# Substitutions in a minibinder against a peptidase C39-like protein

The target was a peptidase C39-like domain-containing protein from the Terrabacteria group: MQPTQLAVNLIKQMPELPTGCEITAVTMMLQYAGQPVDKVTLAHEMPYDDSDWNKGFVGDPFTENGDSIYPPALVGLVTKYAGHAVDLSGKSITQLKQFLAEKQHPIVVWVGQFDGFATHALVMTGFDDQQIYYNDCWTGERTFMSTEGFEQIRLKKMKLAISY

The starting design was an 84-residue minibinder: MKRLDENGLSSKDLLKEMKAVAEFLERVLEKGDEDQMKSFFDYFDVFLELFLELLEKGGEEVEEAINLLEKMIEVREKFKEKIQ

The two are predicted to dock like this:
């Protein structure tokens, strides 16, 4: 499988979005798709729900007390800006690498038990034979980890993932 | 986005996570693709880890968590039959 590395803009979620990692990751992905969007605008536009992560963001992403949002709730927003959305939840890392290489699109992934978070979102931007490359909107870094390590943290969150 | 503090997730949040994993496992049993099905027992292990953490923490959520576990044991047995 051919190594792939995509030049995805790096956007920090702080200070505006203390619990808005998912929408900040979606913002990075949509900017890669050529859309002139910003994280605050998208945080206002995404759906909200009182309790169901699959229907909307639970809580308030502009505060420390926000919870989360899952791919089914983001399909509409991603489709609005990118013209199409693909829910990649549960797909293997081999399938995600294949998607990146063939489509040349980054992937927003959910992870758990990672960096002091029970739930966090990253943007998978590339891979090589041993590493997965990603943007982390919390640390503000473009970085990497082993393929095995990346799969283990994805497993903690049902391998939830979305692209376009 | 959820932080882990020294005490981990609350019993309420643990139960919510258990329900999300349970719902996902049911979808994998019903209509999972090959990759999802290969990972079924790994997802089930994640469910069990959450259950054990909730039991250790205790609270009124324990009764509902036990009921959910009983349901999910049946789901696991159905999955085993499906892949034989």
């Amino acid at each position: 499988m051919q190594p792939t590395q995509l030049a995805v803009n790096l956007i920090k979620q702080m200070p505006e979005l203390p619990t808005g990692c998912e929408i900040t990751a979606v913002t990075m992905m949509l900017q890669y798709a050529g859309q002139p969007v910003d994280k605050v605008t998208l945080a206002h536009e995404m759906p909200y729900d009182d309790s169901d992560w699959n229907k909307g963001f639970v809580g308030d992403p502009f505060t420390e007390n926000g919870d989360s949002i899952y791919p089914p709730a983001l399909v509409g927003l991603v489709t609005k800006y990118a013209g199409h959305a693909v829910d990649l939840s549960g797909k293997s890392i081999t399938q995600l690498k294949q998607f990146l290489a063939e489509k040349q699109h980054p992937i927003v992934v959910w992870v758990g038990q990672f960096d002091g978070f029970a739930t966090h979102a990253l943007v998978m931007t590339g891979f090589d034979d041993q590493q997965i490359y990603y943007n982390d909107c919390w640390t503000g870094e473009r970085t990497f980890m082993s393929t095995e390590g990346f799969e283990q943290i994805r497993l903690k969150k049902m391998k939830l993932a979305i692209s376009y | 986005m959820k932080r882990l503090d020294e005490n981990g997730l609350s019993s309420k949040d643990l139960l919510k996570e258990m329900k999300a994993v349970a719902e996902f496992l049911e979808r994998v049993l019903e209509k999972g693709d090959e990759d999802q099905m290969k990972s079924f027992f790994d997802y089930f292990d994640v469910f069990l880890e959450l259950f054990l953490e909730l039991l250790e923490k205790g609270g009124e959520e324990v009764e509902e968590a036990i009921n959910l576990l009983e349901k999910m044991i049946e789901v696991r047995e159905k999955f085993k039959e499906k892949i034989q």

The binder's N-terminal loop lay along target G116 to T119, with binder M1 reaching target C21 and W138. Binder helix 1 faced target W53, D67, K157 and M158, while helix 2 met target S89 to Q95, L155, K156, M158 and K159.

All structures here were modeled, so every effect on binding is a prediction, not a measurement. Each design changed the incumbent, the best binder so far, and was compared with it.

## 1. A20->H

The first design, A20->H in helix 1, scored below the incumbent. Alanine had rested against target W53, and histidine reached target Y70 as well. However, binder M1 traded its packing on target Q13, T19 and C21 for D67 and T119. The larger ring may have shifted the binder enough to unseat its N-terminus.

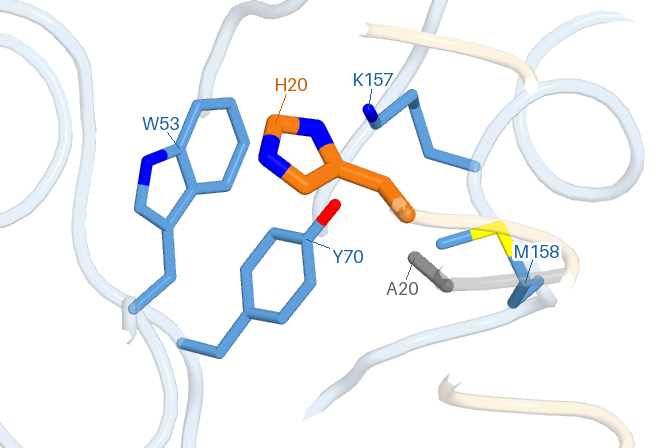
A20->H is shown with target W53, Y70, K157 and M158, with the old side chain gray, the new one orange and target residues blue. Throughout, dashed lines are the polar contacts of just the one model drawn; only those that persist from model to model count as bonds in the text.

## 2. R3->L and Y43->A

Pairing R3->L in the N-terminal loop with Y43->A in helix 2 was strongly disfavored by the calculation. Leucine kept arginine's contact with target F117 but lost W138. Tyrosine had covered target L155, M158 and K159, whereas alanine held none of them. Uncovering that largely nonpolar patch was a plausible cost, though the substitutions were not separated.

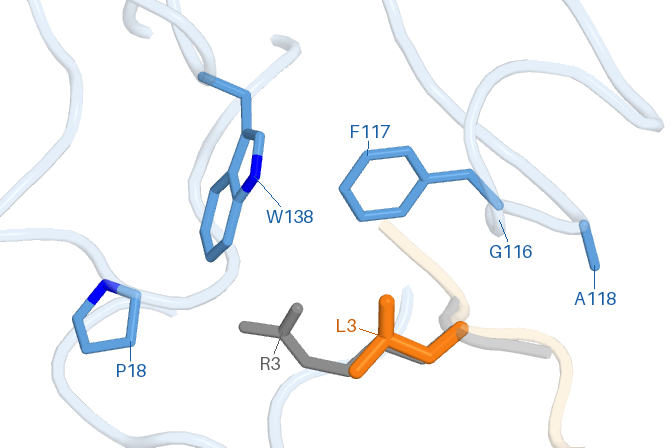
R3->L is shown with target P18, F117 and W138.

## 3. L4->K and D35->E

With L4->K in the N-terminal loop and D35->E in helix 2, the design scored level with the incumbent. Lysine gave up some of leucine's packing, including on target F117, but hydrogen-bonded to target Q113 and kept the backbone bond to G116. Glutamate still touched target S92 and Q95, without aspartate's hydrogen bonds. Gains and losses may have been small or may have canceled.

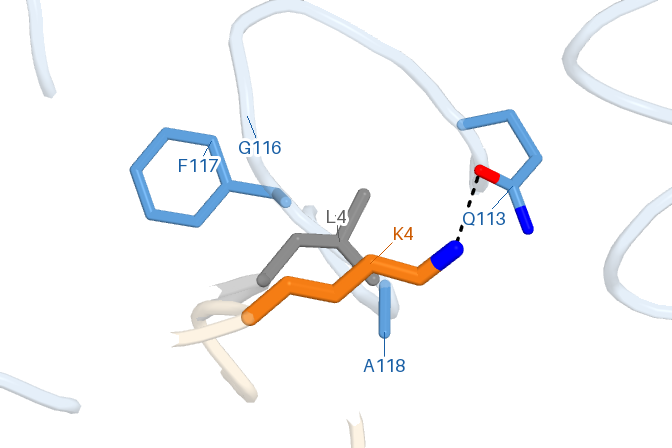
L4->K is shown with target Q113, G116, F117 and A118.

## 4. V46->G

On its own, V46->G in helix 2 scored far below the incumbent. Valine had leaned on target L155, and glycine made no lasting contact. Glycine has no side chain to bury and also tends to destabilize helices, so both effects could have contributed.

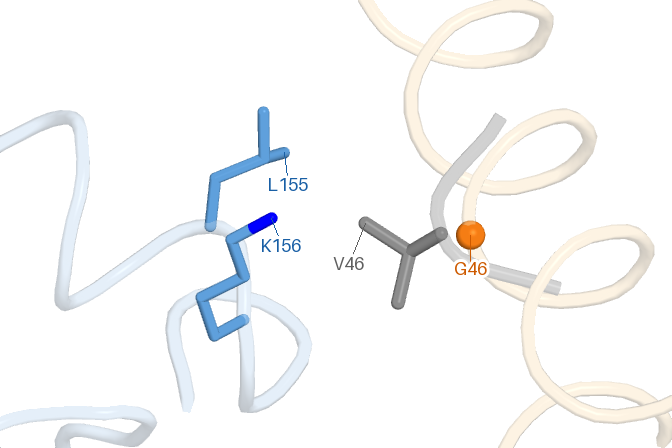
V46->G is shown with target L155 and K156.

## 5. K16->W and E49->D

The calculation heavily disfavored K16->W in helix 1 combined with E49->D in helix 2. Tryptophan lay against target S51 and W53, but lost lysine's hydrogen bond to the S51 backbone and its salt bridge to target D67. Aspartate, shorter than glutamate, no longer paired with target K156. Binder E17 also left target W53. No single loss could be blamed.

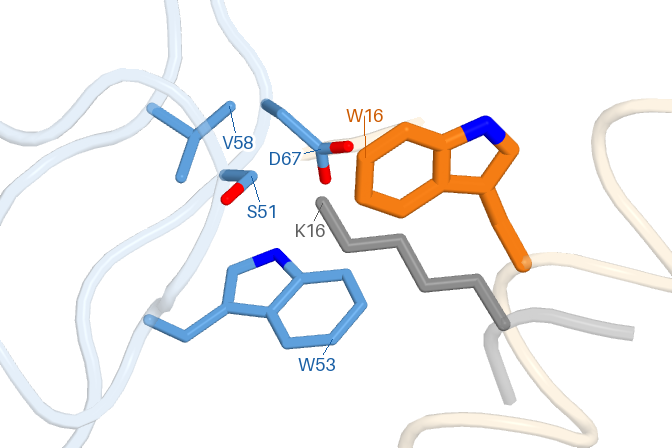
K16->W is shown with target S51, W53 and D67.

## 6. L4->M and E17->M

Placing L4->M in the N-terminal loop and E17->M in helix 1 left the score essentially unchanged. Binder M4 preserved the backbone bond and most of leucine's packing along target G116 to A118. Binder M17 only grazed target W53 and K157, giving up glutamate's salt bridge to the latter. That charge pair appeared dispensable in this setting.

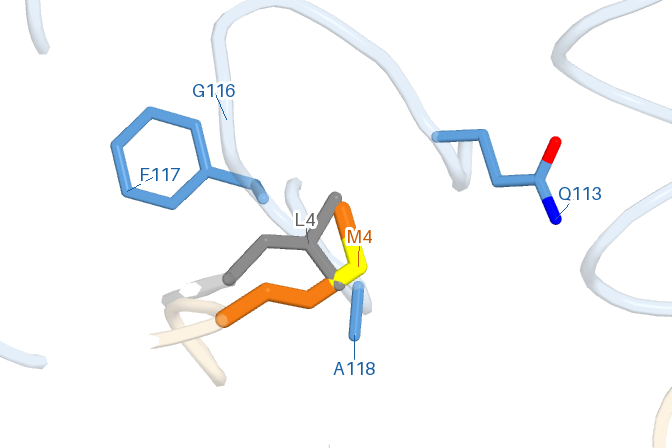
L4->M is shown with target Q113, G116, F117 and A118.

## 7. A20->S and F24->Y

Two helix 1 substitutions, A20->S and F24->Y, together scored well below the incumbent. Serine lost alanine's packing on target W53, and tyrosine lost phenylalanine's on target M158, leaving only glancing contacts. Binder Q36 also came away from target G90. Each substitution added a hydroxyl, which can be costly to bury against nonpolar surface.

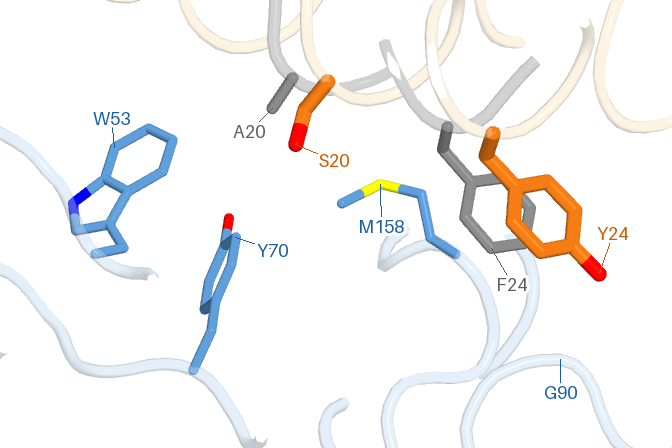
A20->S and F24->Y are shown with target W53, Y70, G90 and M158.

## 8. L4->T and L9->V

The design carrying L4->T and L9->V, both ahead of helix 1, was disfavored by the calculation. Threonine retained most of leucine's contacts and added a hydrogen bond to the target G116 backbone. Valine scarcely reached target A118, where L9 had packed, and binder R3 lost target W138. The shorter side chains perhaps held the loop less snugly.

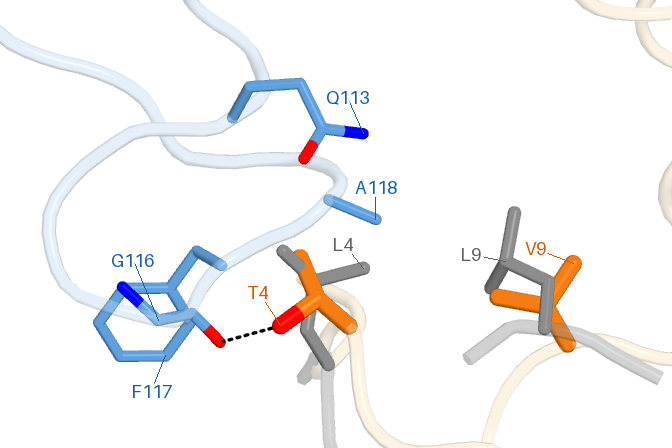
L4->T and L9->V are shown with target Q113, G116, F117 and A118.

## 9. F24->Y

Tested alone, F24->Y in helix 1 scored far below the incumbent. Tyrosine packed on target M158 as phenylalanine had, so the contacts did not explain the drop. A poorly accommodated hydroxyl was one possibility. This substitution could have accounted for design 7, leaving the effect of A20->S unknown.

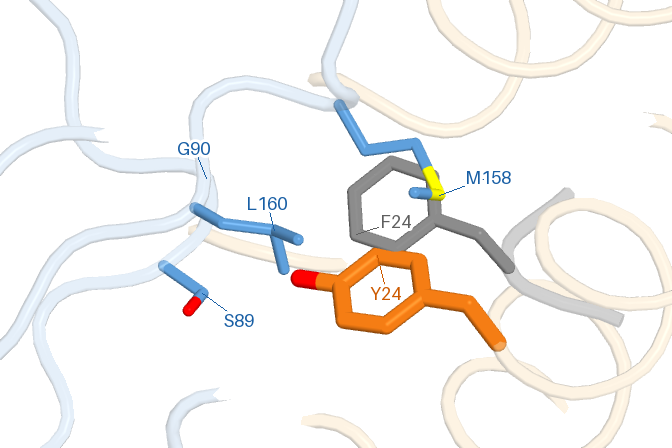
F24->Y is shown with target S89, G90, M158 and L160.

## 10. K16->R

The helix 1 substitution K16->R was neither favored nor disfavored. Arginine reproduced lysine's hydrogen bond to the target S51 backbone, its packing on W53 and its salt bridge to D67. One long, positive side chain apparently stood in for the other.

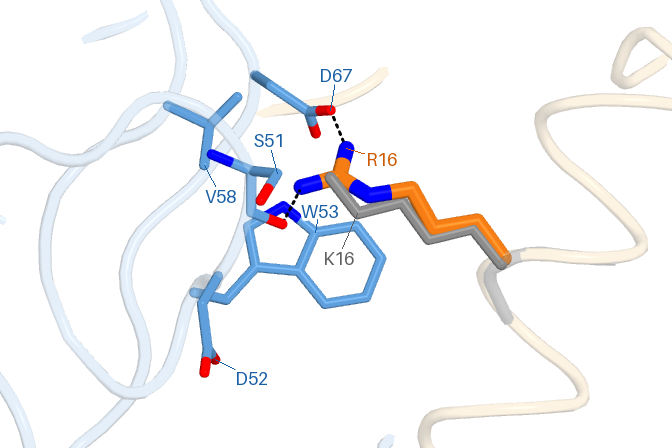
K16->R is shown with target S51, W53 and D67.

## 11. R3->V

With R3->V in the N-terminal loop, the design scored about even with the incumbent. Valine kept target F117 and lost W138, just as leucine had in design 2. Arginine's reach therefore seemed unnecessary, which pointed to Y43->A as the likelier cause of that earlier drop.

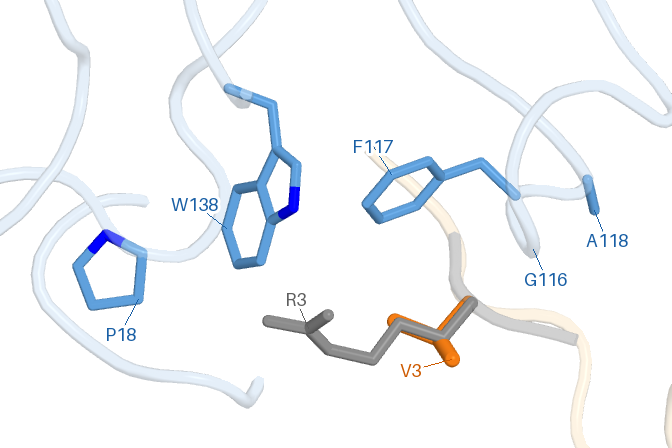
R3->V is shown with target P18, F117 and W138.

## 12. Y43->L

The design with Y43->L in helix 2 scored above the incumbent and replaced it. Leucine retained tyrosine's packing on target L155 and M158 while releasing K159. Binder A20 now reached target M158, and binder F24 reached target S89. Leucine may have let helix 1 settle closer while still covering the patch that alanine had left bare.

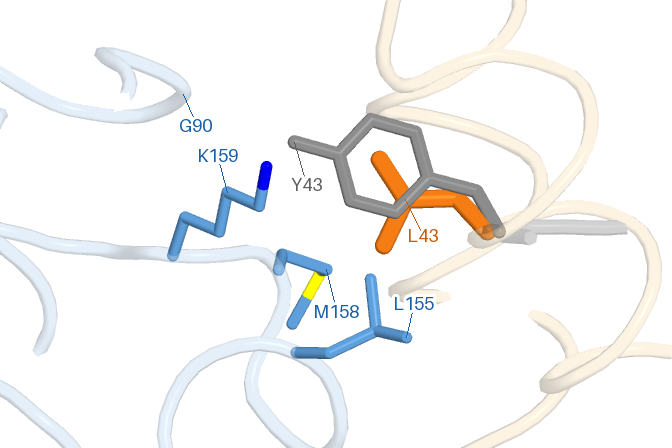
Y43->L is shown with target G90, L155, M158 and K159.

## 13. A20->H

Repeated alongside L43, A20->H in helix 1 scored below the new incumbent. Histidine touched target W53 but lost alanine's contact with target M158. Binder M1 again left target Q13, T19 and C21. The same shift in both backgrounds suggested that position 20 had little room to spare.

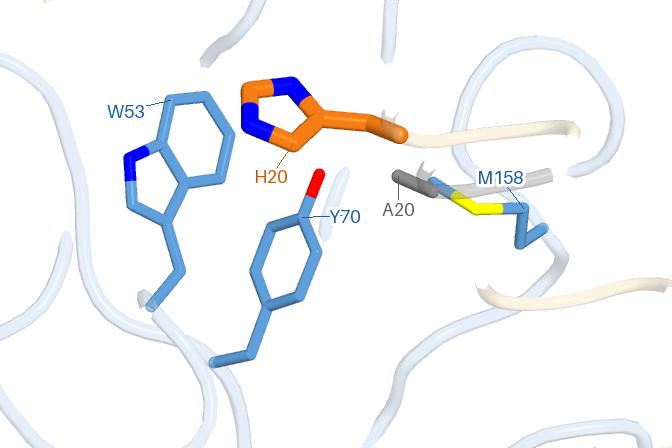
A20->H is shown with target W53, Y70 and M158.

## 14. E17->Y and F24->I

The calculation disfavored the helix 1 pair E17->Y and F24->I. Tyrosine stayed on target W53 and exchanged the salt bridge to target K157 for a hydrogen bond to T119. Isoleucine kept target M158 but lost S89. Since design 6 had tolerated losing that salt bridge, the missing phenylalanine ring was a reasonable, unproven suspect.

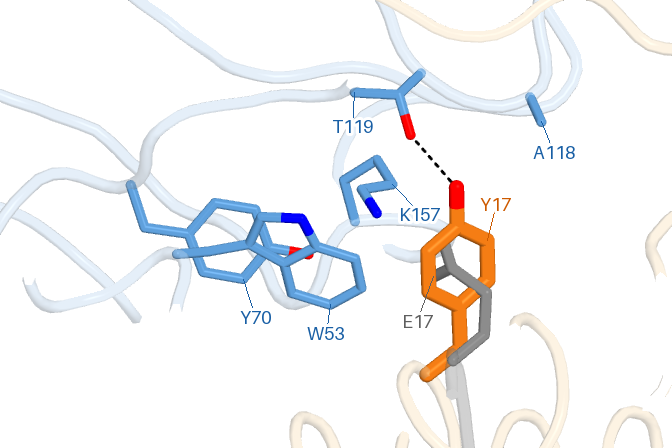
E17->Y is shown with target W53, T119 and K157.

## 15. D33->G and V46->Y

Combining D33->G, in the loop between the helices, with V46->Y in helix 2 gave a design that scored below the incumbent. Glycine lost the salt bridge to target K91, although binder D35 took it up. Tyrosine left target L155 for K156 and a hydrogen bond to Q113. Binder E23 came near the like-charged target D52, and the binder's N-terminus lost contacts with target E22, A118 and W138. These scattered changes suggested a shifted fit, attributable to neither substitution alone.

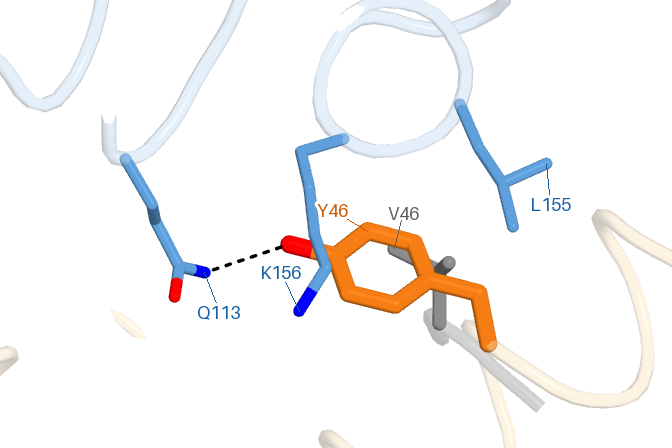
V46->Y is shown with target Q113, L155 and K156.

## 16. K16->D and E17->D

Together, K16->D and E17->D in helix 1 were favored by the calculation, and this design became the incumbent. Both positions gave up their packing on target W53, though binder D17 kept the salt bridge to target K157. Binder D16 could not pair with target D67 as lysine had, but binder K2 now did, and binder F24 gained target G90.

Handing that salt bridge to K2 may have helped secure the N-terminal loop. Aspartates near the start of a helix can also stabilize it. Neither substitution was tested alone, so the credit belonged to the pair.

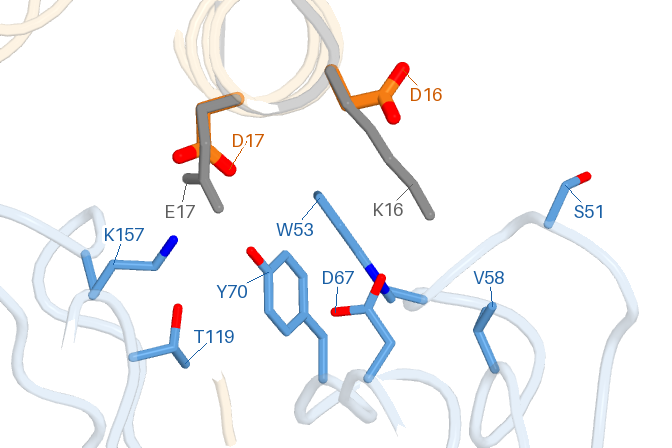
K16->D and E17->D are shown with target W53, D67 and K157.

## 17. L4->Y and F24->L

With L4->Y in the N-terminal loop and F24->L in helix 1, the design scored far below the incumbent. Tyrosine kept the backbone bond to target G116, while its packing moved from G116 to Q113. Leucine held target S89 and M158 but lost G90. Binder D17 and A20 gained target Y70, yet A20 lost target M158 and binder D42 lost target L155. The drop fitted a preference for phenylalanine at 24, although Y4 may have contributed.

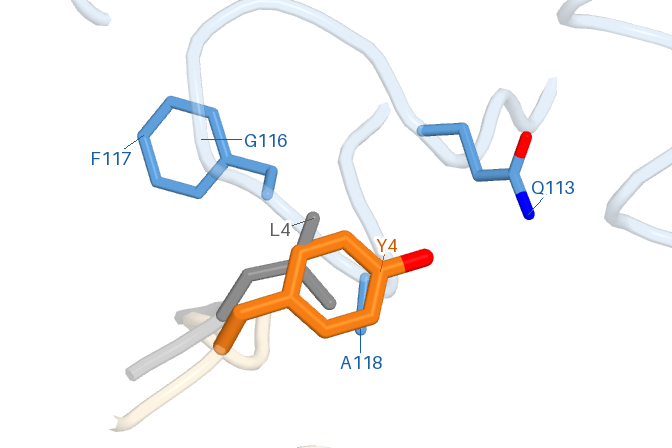
L4->Y is shown with target Q113, G116, F117 and A118.

## What the target wants from a binder

Design 16 was the best overall. It carried K16->D, E17->D and Y43->L, and scored far above the start, with a confidently predicted interface.

Its sequence was: MKRLDENGLSSKDLLDDMKAVAEFLERVLEKGDEDQMKSFFDLFDVFLELFLELLEKGGEEVEEAINLLEKMIEVREKFKEKIQ

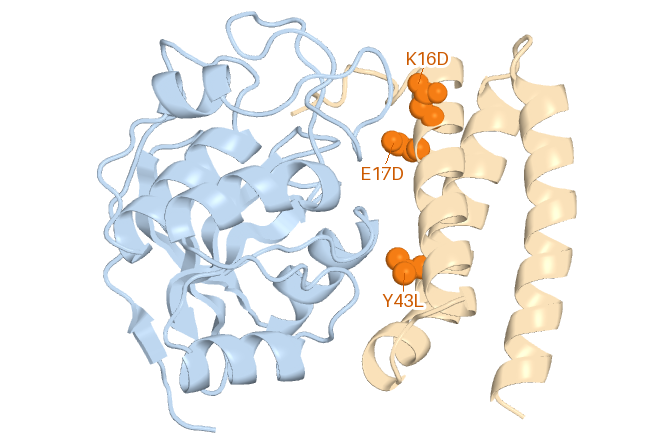
The final complex is shown with the target pale blue, the binder pale orange and the side chains changed from the start as orange spheres.

The predictions favored closely fitted nonpolar side chains around target W53, L155 and M158. In the binder, that meant a small alanine at 20, phenylalanine at 24, leucine at 43 and valine at 46, with the untested V21 also on target M158.

The binder's N-terminal loop contributed backbone hydrogen bonds to target D67, G116, A118 and T119, with binder M1 packed near target C21. Side chains mattered less at 3 and 4, where valine at 3 and, in paired substitutions, lysine or methionine at 4 were tolerated.

Around this core, the favored design set binder D17, D33 and E49 against target K157, K91 and K156, and binder K2 against target D67, though no salt bridge was shown to be essential. Aspartates at 16 and 17 were favored as a pair.

The clearest substitutions to avoid were histidine at 20, tyrosine at 24 and glycine at 46, each disfavored on its own. Paired substitutions also argued, less directly, against alanine at 43, aliphatic residues at 24 and tyrosine at 46. New hydrogen bonds did not rescue designs in which predicted packing loosened elsewhere.